The surface covered by the binder is mostly helical, with a row of leucine, isoleucine and phenylalanine side chains near the target's N-terminus and charged residues alongside. The target is a SecA family profile domain-containing protein from Actinomycetota, possibly a single domain of it, and the binder is an 88-residue minibinder. All structures and effects on binding described here are computed, not measured in a laboratory.

Target sequence: MGIGDFFKNLFNRSTHVDRVASYVIREHERGRSLTEILDDPYVKNRTTPQERDRLLDRPEVIRALGDDVVGQAKAET

Starting binder: MSRALFQKLVIDFFKPLFRFYQSQVKKNPSYSYKSVTLSQLDSIFDKKVKPKYKRKFSDKEKLAVITKGIEFFQIAVEQHGPGFNLDN

A model of the two together, with the target as the first chain:
């Protein structure tokens, strides 16, 4: 696999993860618990465990959900 | 900034960043990709990326490119290690 295909896959992949991060923030704003959202098939089917872990470290996610909520979710995963 | 230009900038930043990582691992096989500093990232952009373009870049544009470039860099190291071929 050439380096061009690597970047094409990553730009496509990054777009998907960006969308999942936005979904997580929106669903939490609607009142869903982060634990429930991370079990949501939309999230689980579109992210790897590693991507979900990195998603929880994103500044926009921490800012929207709060340190305590993110810390709790990371402890349970 | 257009999507096409942004993606080209990310690739142009990724390659010298990965080469820097490769050189560090060659000196110290235990070198962690997490040891790359903000100063090093800034230097790579200004010395290896910025001169290829005739335009100026705002701090916001520069940060966006570096942030996405770091994301791809981390993935490449995690999936392929320092042996990833940049010239294919």
């Amino acid at each position: 696999m050439g380096i061009g295909d690597f970047f094409k896959n990553l730009f496509n992949r990054s777009t998907h993860v960006d969308r999942v991060a936005s979904y997580v923030i929106r669903e939490h704003e609607r009142g869903r618990s982060l634990t429930e959202i991370l079990d949501d098939p939309y999230v689980k089917n579109r992210t790897t465990p590693q991507e979900r872990d990195r998603l929880l470290d994103r500044p926009e996610v921490i800012r929207a959900l709060g340190d305590d909520v993110v810390g709790q979710a990371k402890a349970e995963t | 900034m257009s999507r096409a230009l942004f993606q080209k900038l990310v690739i142009d930043f990724f390659k010298p960043l990965f080469r820097f990582y490769q050189s560090q691992v060659k000196k110290n096989p235990s070198y962690s990709y997490k040891s790359v500093t903000l100063s090093q990232l800034d230097s790579i952009f200004d010395k290896k990326v910025k001169p290829k373009y005739k335009r100026k870049f705002s701090d916001k544009e520069k940060l966006a490119v570096i942030t996405k470039g770091i994301e791809f860099f981390q993935i490449a190291v995690e999936q392929h290690g320092p042996g990833f071929n940049l010239d294919n």

At the outset, the binder's first and third helices and its C-terminal loop cover the target's Ile3, Phe6, Phe7, Leu10 and Phe11. Binder Phe72 lies in the middle of this patch, while binder Lys68 and Glu78 form salt bridges with target Asp18 and Arg54, respectively. Each candidate is made from the best design so far, called the template, and compared with it.

The first candidate carries E71W, and its predicted affinity is lower. Glu71, in the binder's third helix, only grazes target Ser14 and Arg58. With tryptophan there, the complex has no reliable predicted arrangement, so the cause cannot be traced to particular contacts. The starting design remains the template.

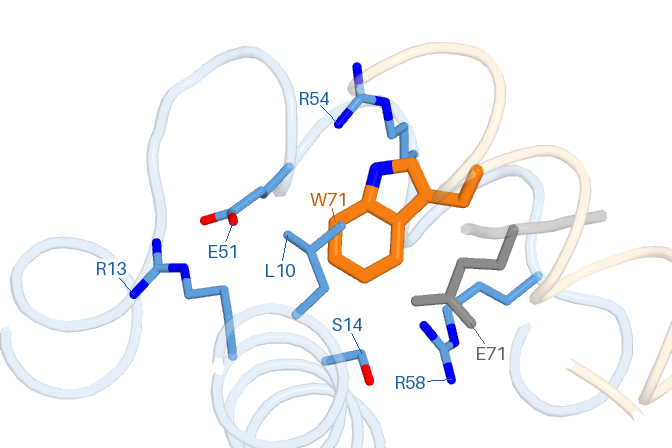
E71W is shown near target Ser14, Arg54 and Arg58, with the old side chain gray, the new one orange and target residues blue. Throughout, dashed lines are the polar contacts of just the one model drawn; the discussion ignores those that don't recur across predictions.

With K60S+I70F, predicted affinity rises sharply. Both positions are in the third helix, and neither makes a lasting target contact beforehand. Ser60 still makes none, but Phe70 lies against target Asp57 and Pro59. Binder Leu38 also gains contact with target Pro59 and Ile62, and binder Leu63 with Pro59. Aromatic rings pack well against proline, so Phe70 may help establish a second hydrophobic patch, although its effect cannot be separated from that of Ser60. Both changes enter the template.

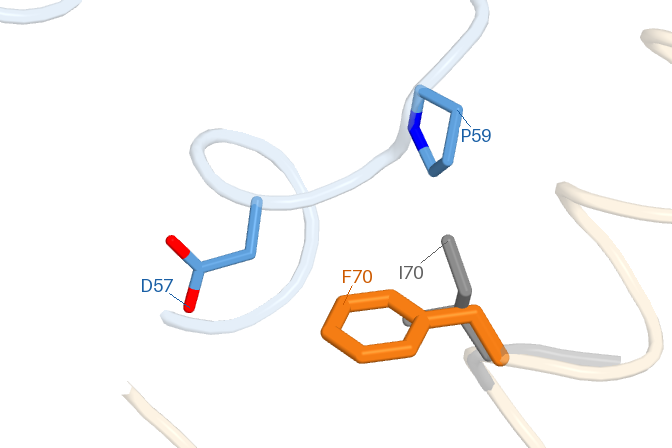
I70F is shown beside target Asp57 and Pro59, with the old binder laid onto the new pose.

E71W, made on this new template, gives a better predicted binder. Here Glu71 forms a salt bridge with target Arg58 but also sits near the like charge of target Asp18. Trp71 trades both for packing against target Val17, Glu51 and Arg54. Binder Lys68 loses its packing on target Ser14 and its unfavorable closeness to Arg58, and binder Gln74 loses a hydrogen bond to target Asp57. Since the same change ranks worse on the starting design, the large ring probably helps only in the setting created by K60S+I70F. Trp71 is carried forward.

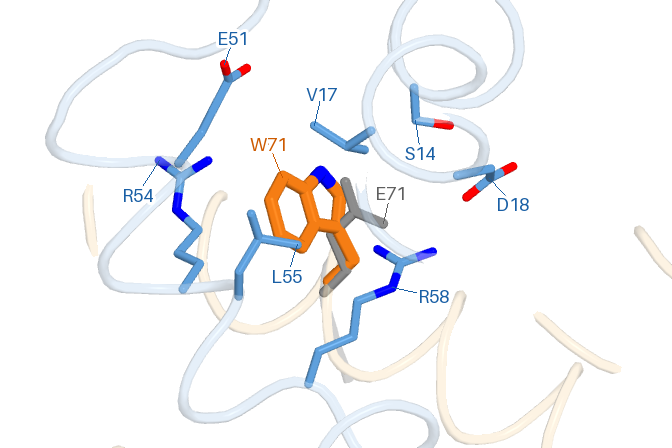
E71W is shown among target Val17, Asp18, Glu51, Arg54 and Arg58.

The candidate K15H+L86K is predicted to bind far worse. In the first helix, Lys15 brushes target Ile3 and Phe7, whereas His15 packs against Phe7. In the C-terminal loop, Leu86 covers target Ile3, but Lys86 finds no stable partner. Binder Ile75 gains target Phe6, binder Leu38 loses target Ile62, and binder Lys68 again approaches target Arg58. Replacing hydrophobic cover with a charge is a plausible cost, though neither change is tested alone. Both are dropped.

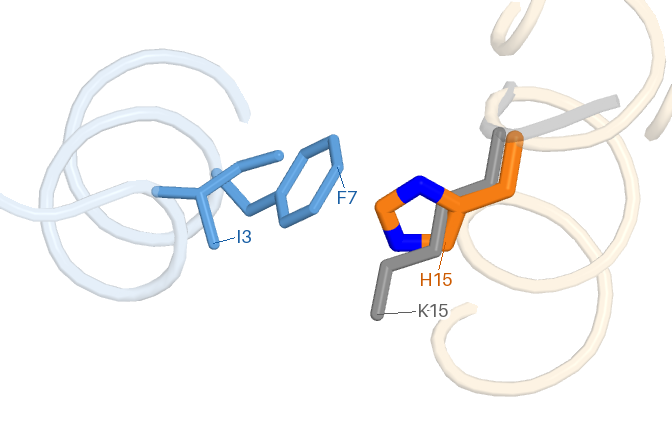
K15H is shown next to target Ile3 and Phe7.

Predicted affinity falls steeply with D42L. Asp42, in the binder's second helix, forms a salt bridge with target Arg63. Leucine is similar in size but cannot pair with a positive charge, and the candidate has no dependable modelled placement. This suggests that the bridge helps anchor the binder, and the template keeps Asp42.

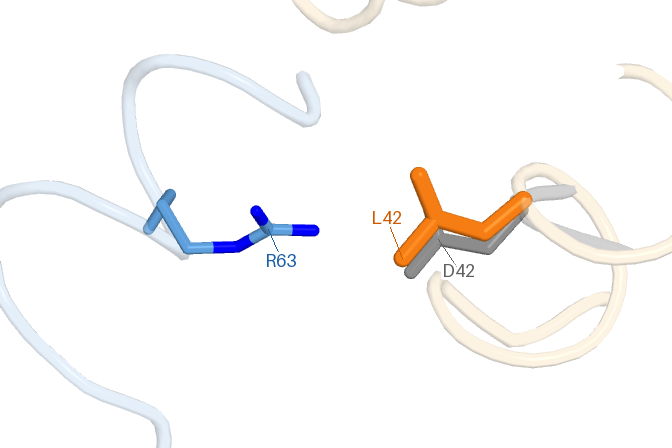
D42L is shown near target Arg63, with the variant laid onto the earlier design's pose.

A64S leaves predicted affinity essentially unchanged. Neither alanine nor serine at this third-helix position makes a persistent contact with the target, so the added hydroxyl has no evident partner there. The template stays as it is.

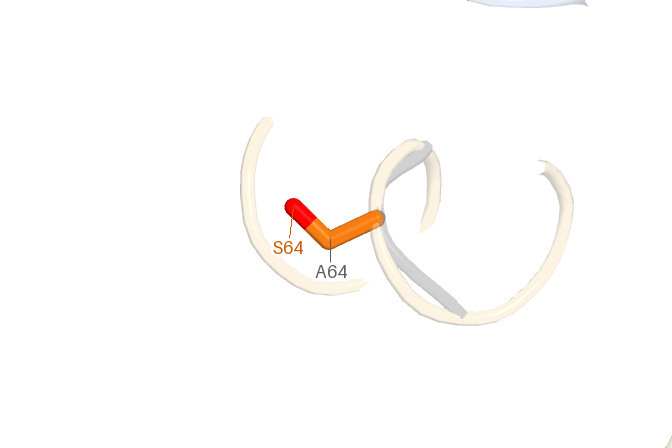
A64S is shown with no target residue close enough to be drawn.

Q7M+N85V makes a much poorer predicted binder. Gln7, in the first helix, rests against target Phe11, and Asn85, in the C-terminal loop, only skims target Ile3. More hydrophobic side chains might seem suited to such partners, yet the prediction does not settle on a trustworthy complex. The contacts do not explain the loss or show which change causes it, and neither is kept.

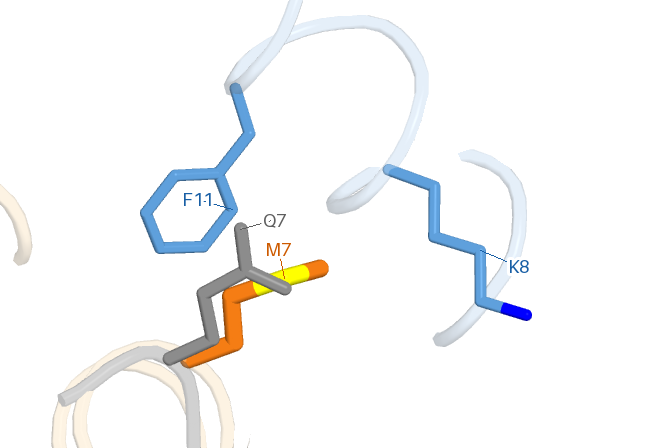
Q7M is shown near target Lys8 and Phe11.

The candidate with I75V ranks worse. Ile75, in the third helix, reaches both target Leu10 and Arg54. Valine, one carbon smaller, keeps Leu10 and picks up Phe6 but no longer packs on Arg54, while binder Asn88 gains contact with target Ile3. The longer isoleucine probably fills the space between these parts of the target better, and it stays.

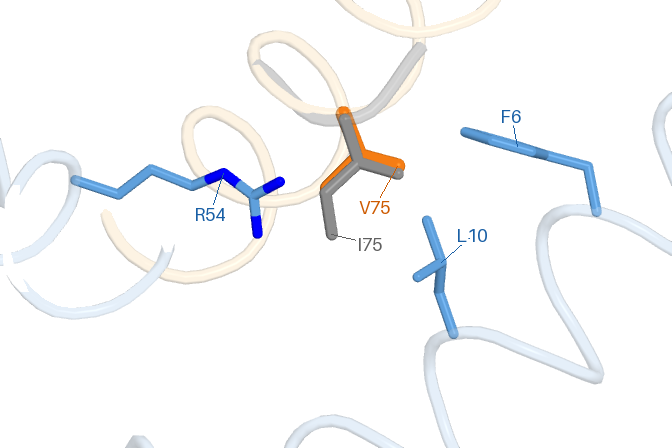
I75V is shown among target Phe6, Leu10 and Arg54.

For A76R, predicted affinity is much lower. Ala76, on the same helix, sits against target Phe6, and arginine keeps that contact. However, binder Leu86 loses its hold on target Ile3, while binder Trp71 gains contact with target Arg58. A long, charged side chain may crowd this hydrophobic corner and disturb the nearby loop. The template retains alanine.

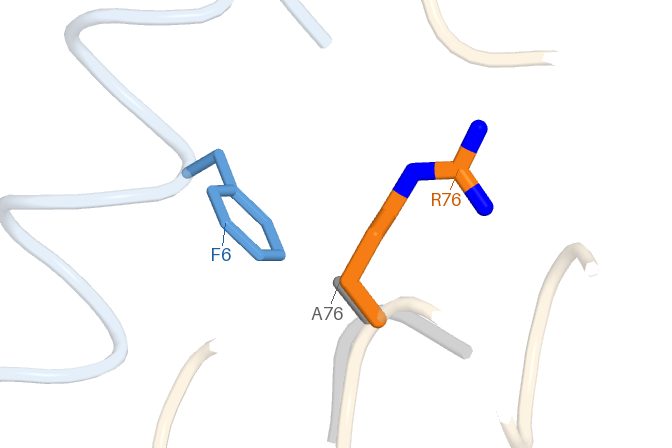
A76R is shown against target Phe6.

L38R also ranks far worse. Leu38, in the second helix, packs against target Pro59 and Ile62, whereas Arg38 hardly reaches Pro59. The salt bridge from binder Asp42 to target Arg63 disappears, as do the contacts of binder Leu63 with target Glu60 and binder Ile66 with target Pro59. Binder Lys68 regains packing on target Ser14. A positive charge on a hydrophobic patch, close to the target's own Arg63, seems to loosen this whole side of the interface, and the change is discarded.

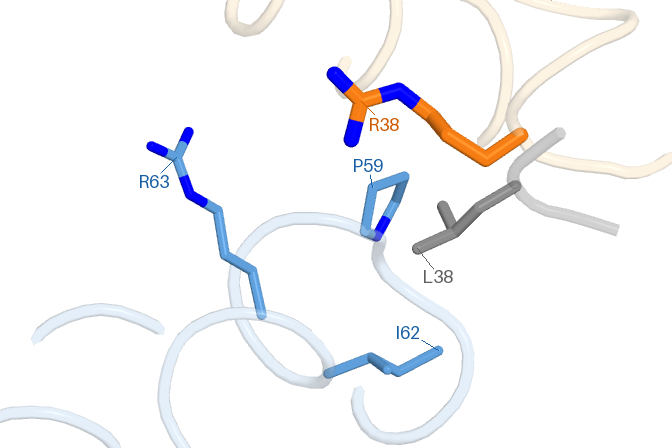
L38R is shown near target Pro59, Ile62 and Arg63.

With Q7W, the binder is predicted to bind better. Like glutamine, tryptophan packs against target Phe11, but it offers a broad aromatic face. The first helix's contacts shift around it: binder Val10 and Ile11 leave Phe11, while binder Phe14 and Lys15 gain target Ile3. Binder Trp71 also loses target Glu51, and binder Lys68 comes near target Arg58. Ring-to-ring packing may outweigh these costs. The earlier methionine arrives with a second change, so it is no clean comparison. Trp7 joins the template.

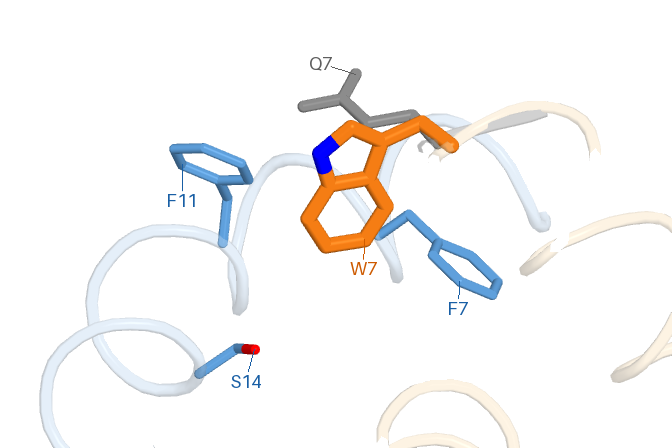
Q7W is shown with target Phe7, Phe11 and Ser14.

Predicted affinity drops greatly for D42Q+Q74K. In the template, Asp42 pairs with target Arg63, and Gln74, in the third helix, lies against target Arg54. The changes remove the negative charge from the first pair and put a positive one beside the arginine of the second. Either could be harmful, but the modelled complex is too uncertain to show new contacts. Neither is adopted.

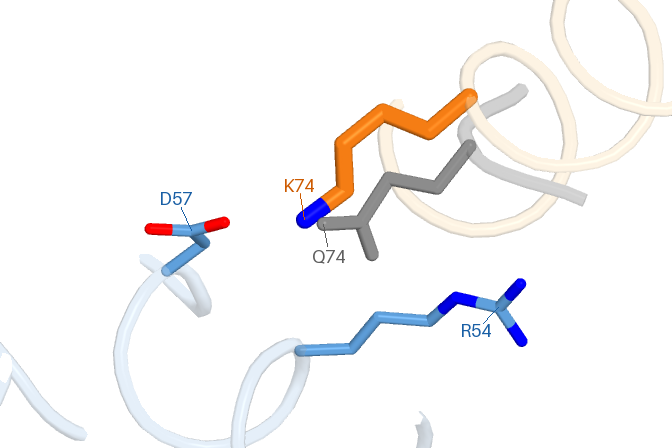
Q74K is shown near target Arg54 and Asp57.

N88A ranks about the same as the template. The binder's last residue has only glancing contact with target Gly2, Ile3 and Gly4, and alanine still grazes Gly2 and Ile3. The amide appears to contribute little, and the template is unchanged.

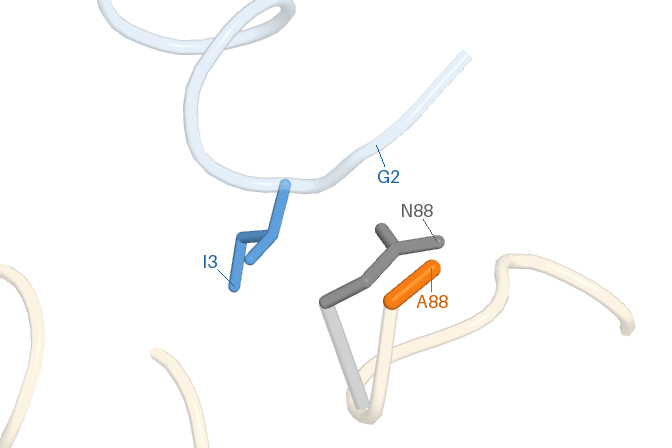
N88A is shown beside target Gly2 and Ile3.

F84N gives a far poorer predicted binder. Phe84 reaches from the C-terminal loop to cover target Ile3 and Phe6. With the small, polar asparagine, no convincing bound arrangement emerges. The ring is probably needed to bury this end of the hydrophobic patch, and Phe84 stays.

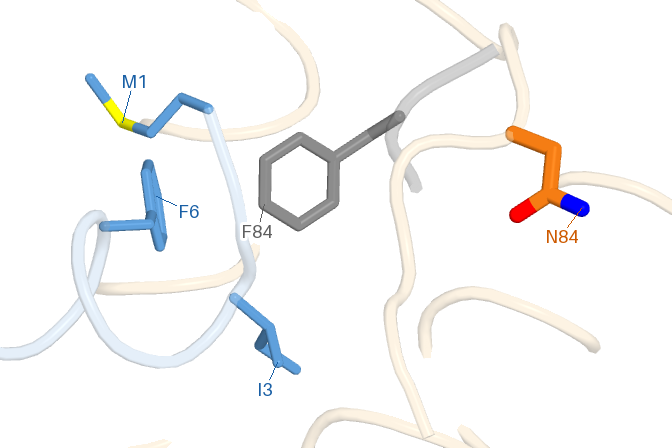
F84N is shown near target Met1, Ile3 and Phe6, with the variant laid onto the earlier design's pose.

The pair D42A+Q74H is predicted to bind much worse. Alanine cannot reproduce Asp42's salt bridge to target Arg63, histidine replaces the Gln74 that rests on target Arg54, and the binder's placement becomes uncertain. Every candidate lacking Asp42 fares badly, so losing that charge could account for the result, leaving the effect of position 74 unresolved. Both changes are set aside.

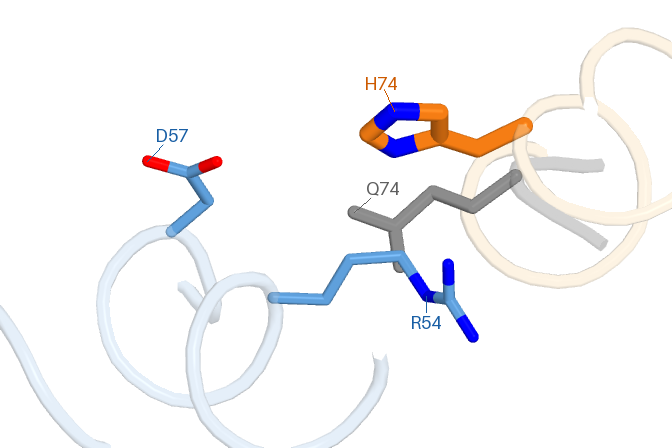
Q74H is shown near target Arg54 and Asp57.

With Q79Y, predicted affinity is far lower. Gln79, in the third helix, makes marginal contact with target Phe6, and tyrosine makes equally marginal contact with target Arg54. Farther away, binder Leu38 loses target Arg63, and binder Thr67 loses target Arg58 and Pro59. The bulky ring may shift the binder, but the local contacts do not explain so large a fall. Gln79 is retained.

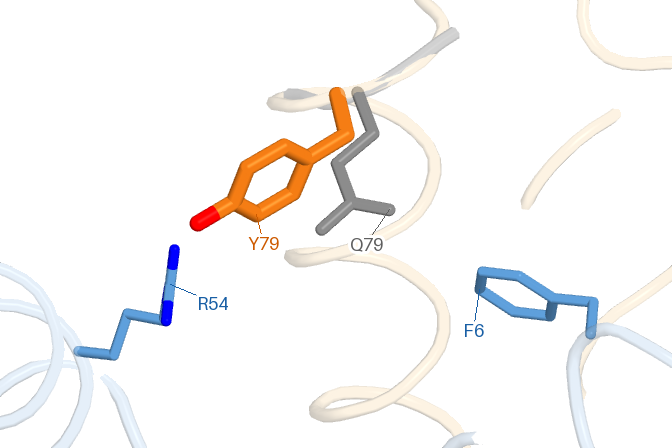
Q79Y is shown with target Phe6 and Arg54.

The best design is therefore the template carrying Q7W+K60S+I70F+E71W. It is predicted to bind far better than the starting design, and its interface is modelled with confidence.

Final binder: MSRALFWKLVIDFFKPLFRFYQSQVKKNPSYSYKSVTLSQLDSIFDKKVKPKYKRKFSDSEKLAVITKGFWFFQIAVEQHGPGFNLDN

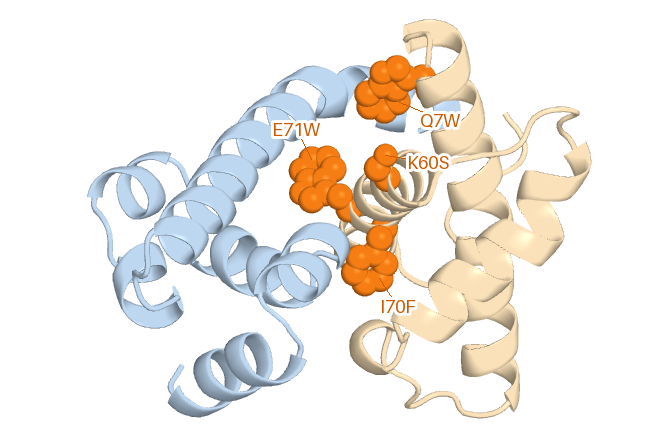
The final complex is shown with the target pale blue, the binder pale orange and the side chains that differ from the start as orange spheres.

The predictions favor a binder that covers two hydrophobic patches on this target. On the first, formed by target Ile3, Phe6, Phe7, Leu10 and Phe11, they favor binder tryptophan at 7, phenylalanine at 84, isoleucine over valine at 75 and a small alanine at 76. Binder Phe14 and Phe72 also pack here, though neither is varied. On the second, around target Pro59 and Ile62, they favor binder Leu38 and Phe70, the latter assessed only together with Ser60. With that pair present, binder Trp71 is preferred, and in the final design it lies against target Leu10, Arg13, Ser14 and Val17.

At the edges, the best-supported charge pair is binder Asp42 with target Arg63. Binder Lys34, Lys68 and Glu78 add untested salt bridges to target Asp53, Asp18 and Arg54, respectively, while binder positions 64 and 88 tolerate the small changes tried. The predictions argue against removing the negative charge at binder position 42, placing arginine at 38 or 76, making 84 small and polar, or adding tyrosine at 79. Aromatic bulk is favored where it finds a surface to pack on, and that can depend on the rest of the design.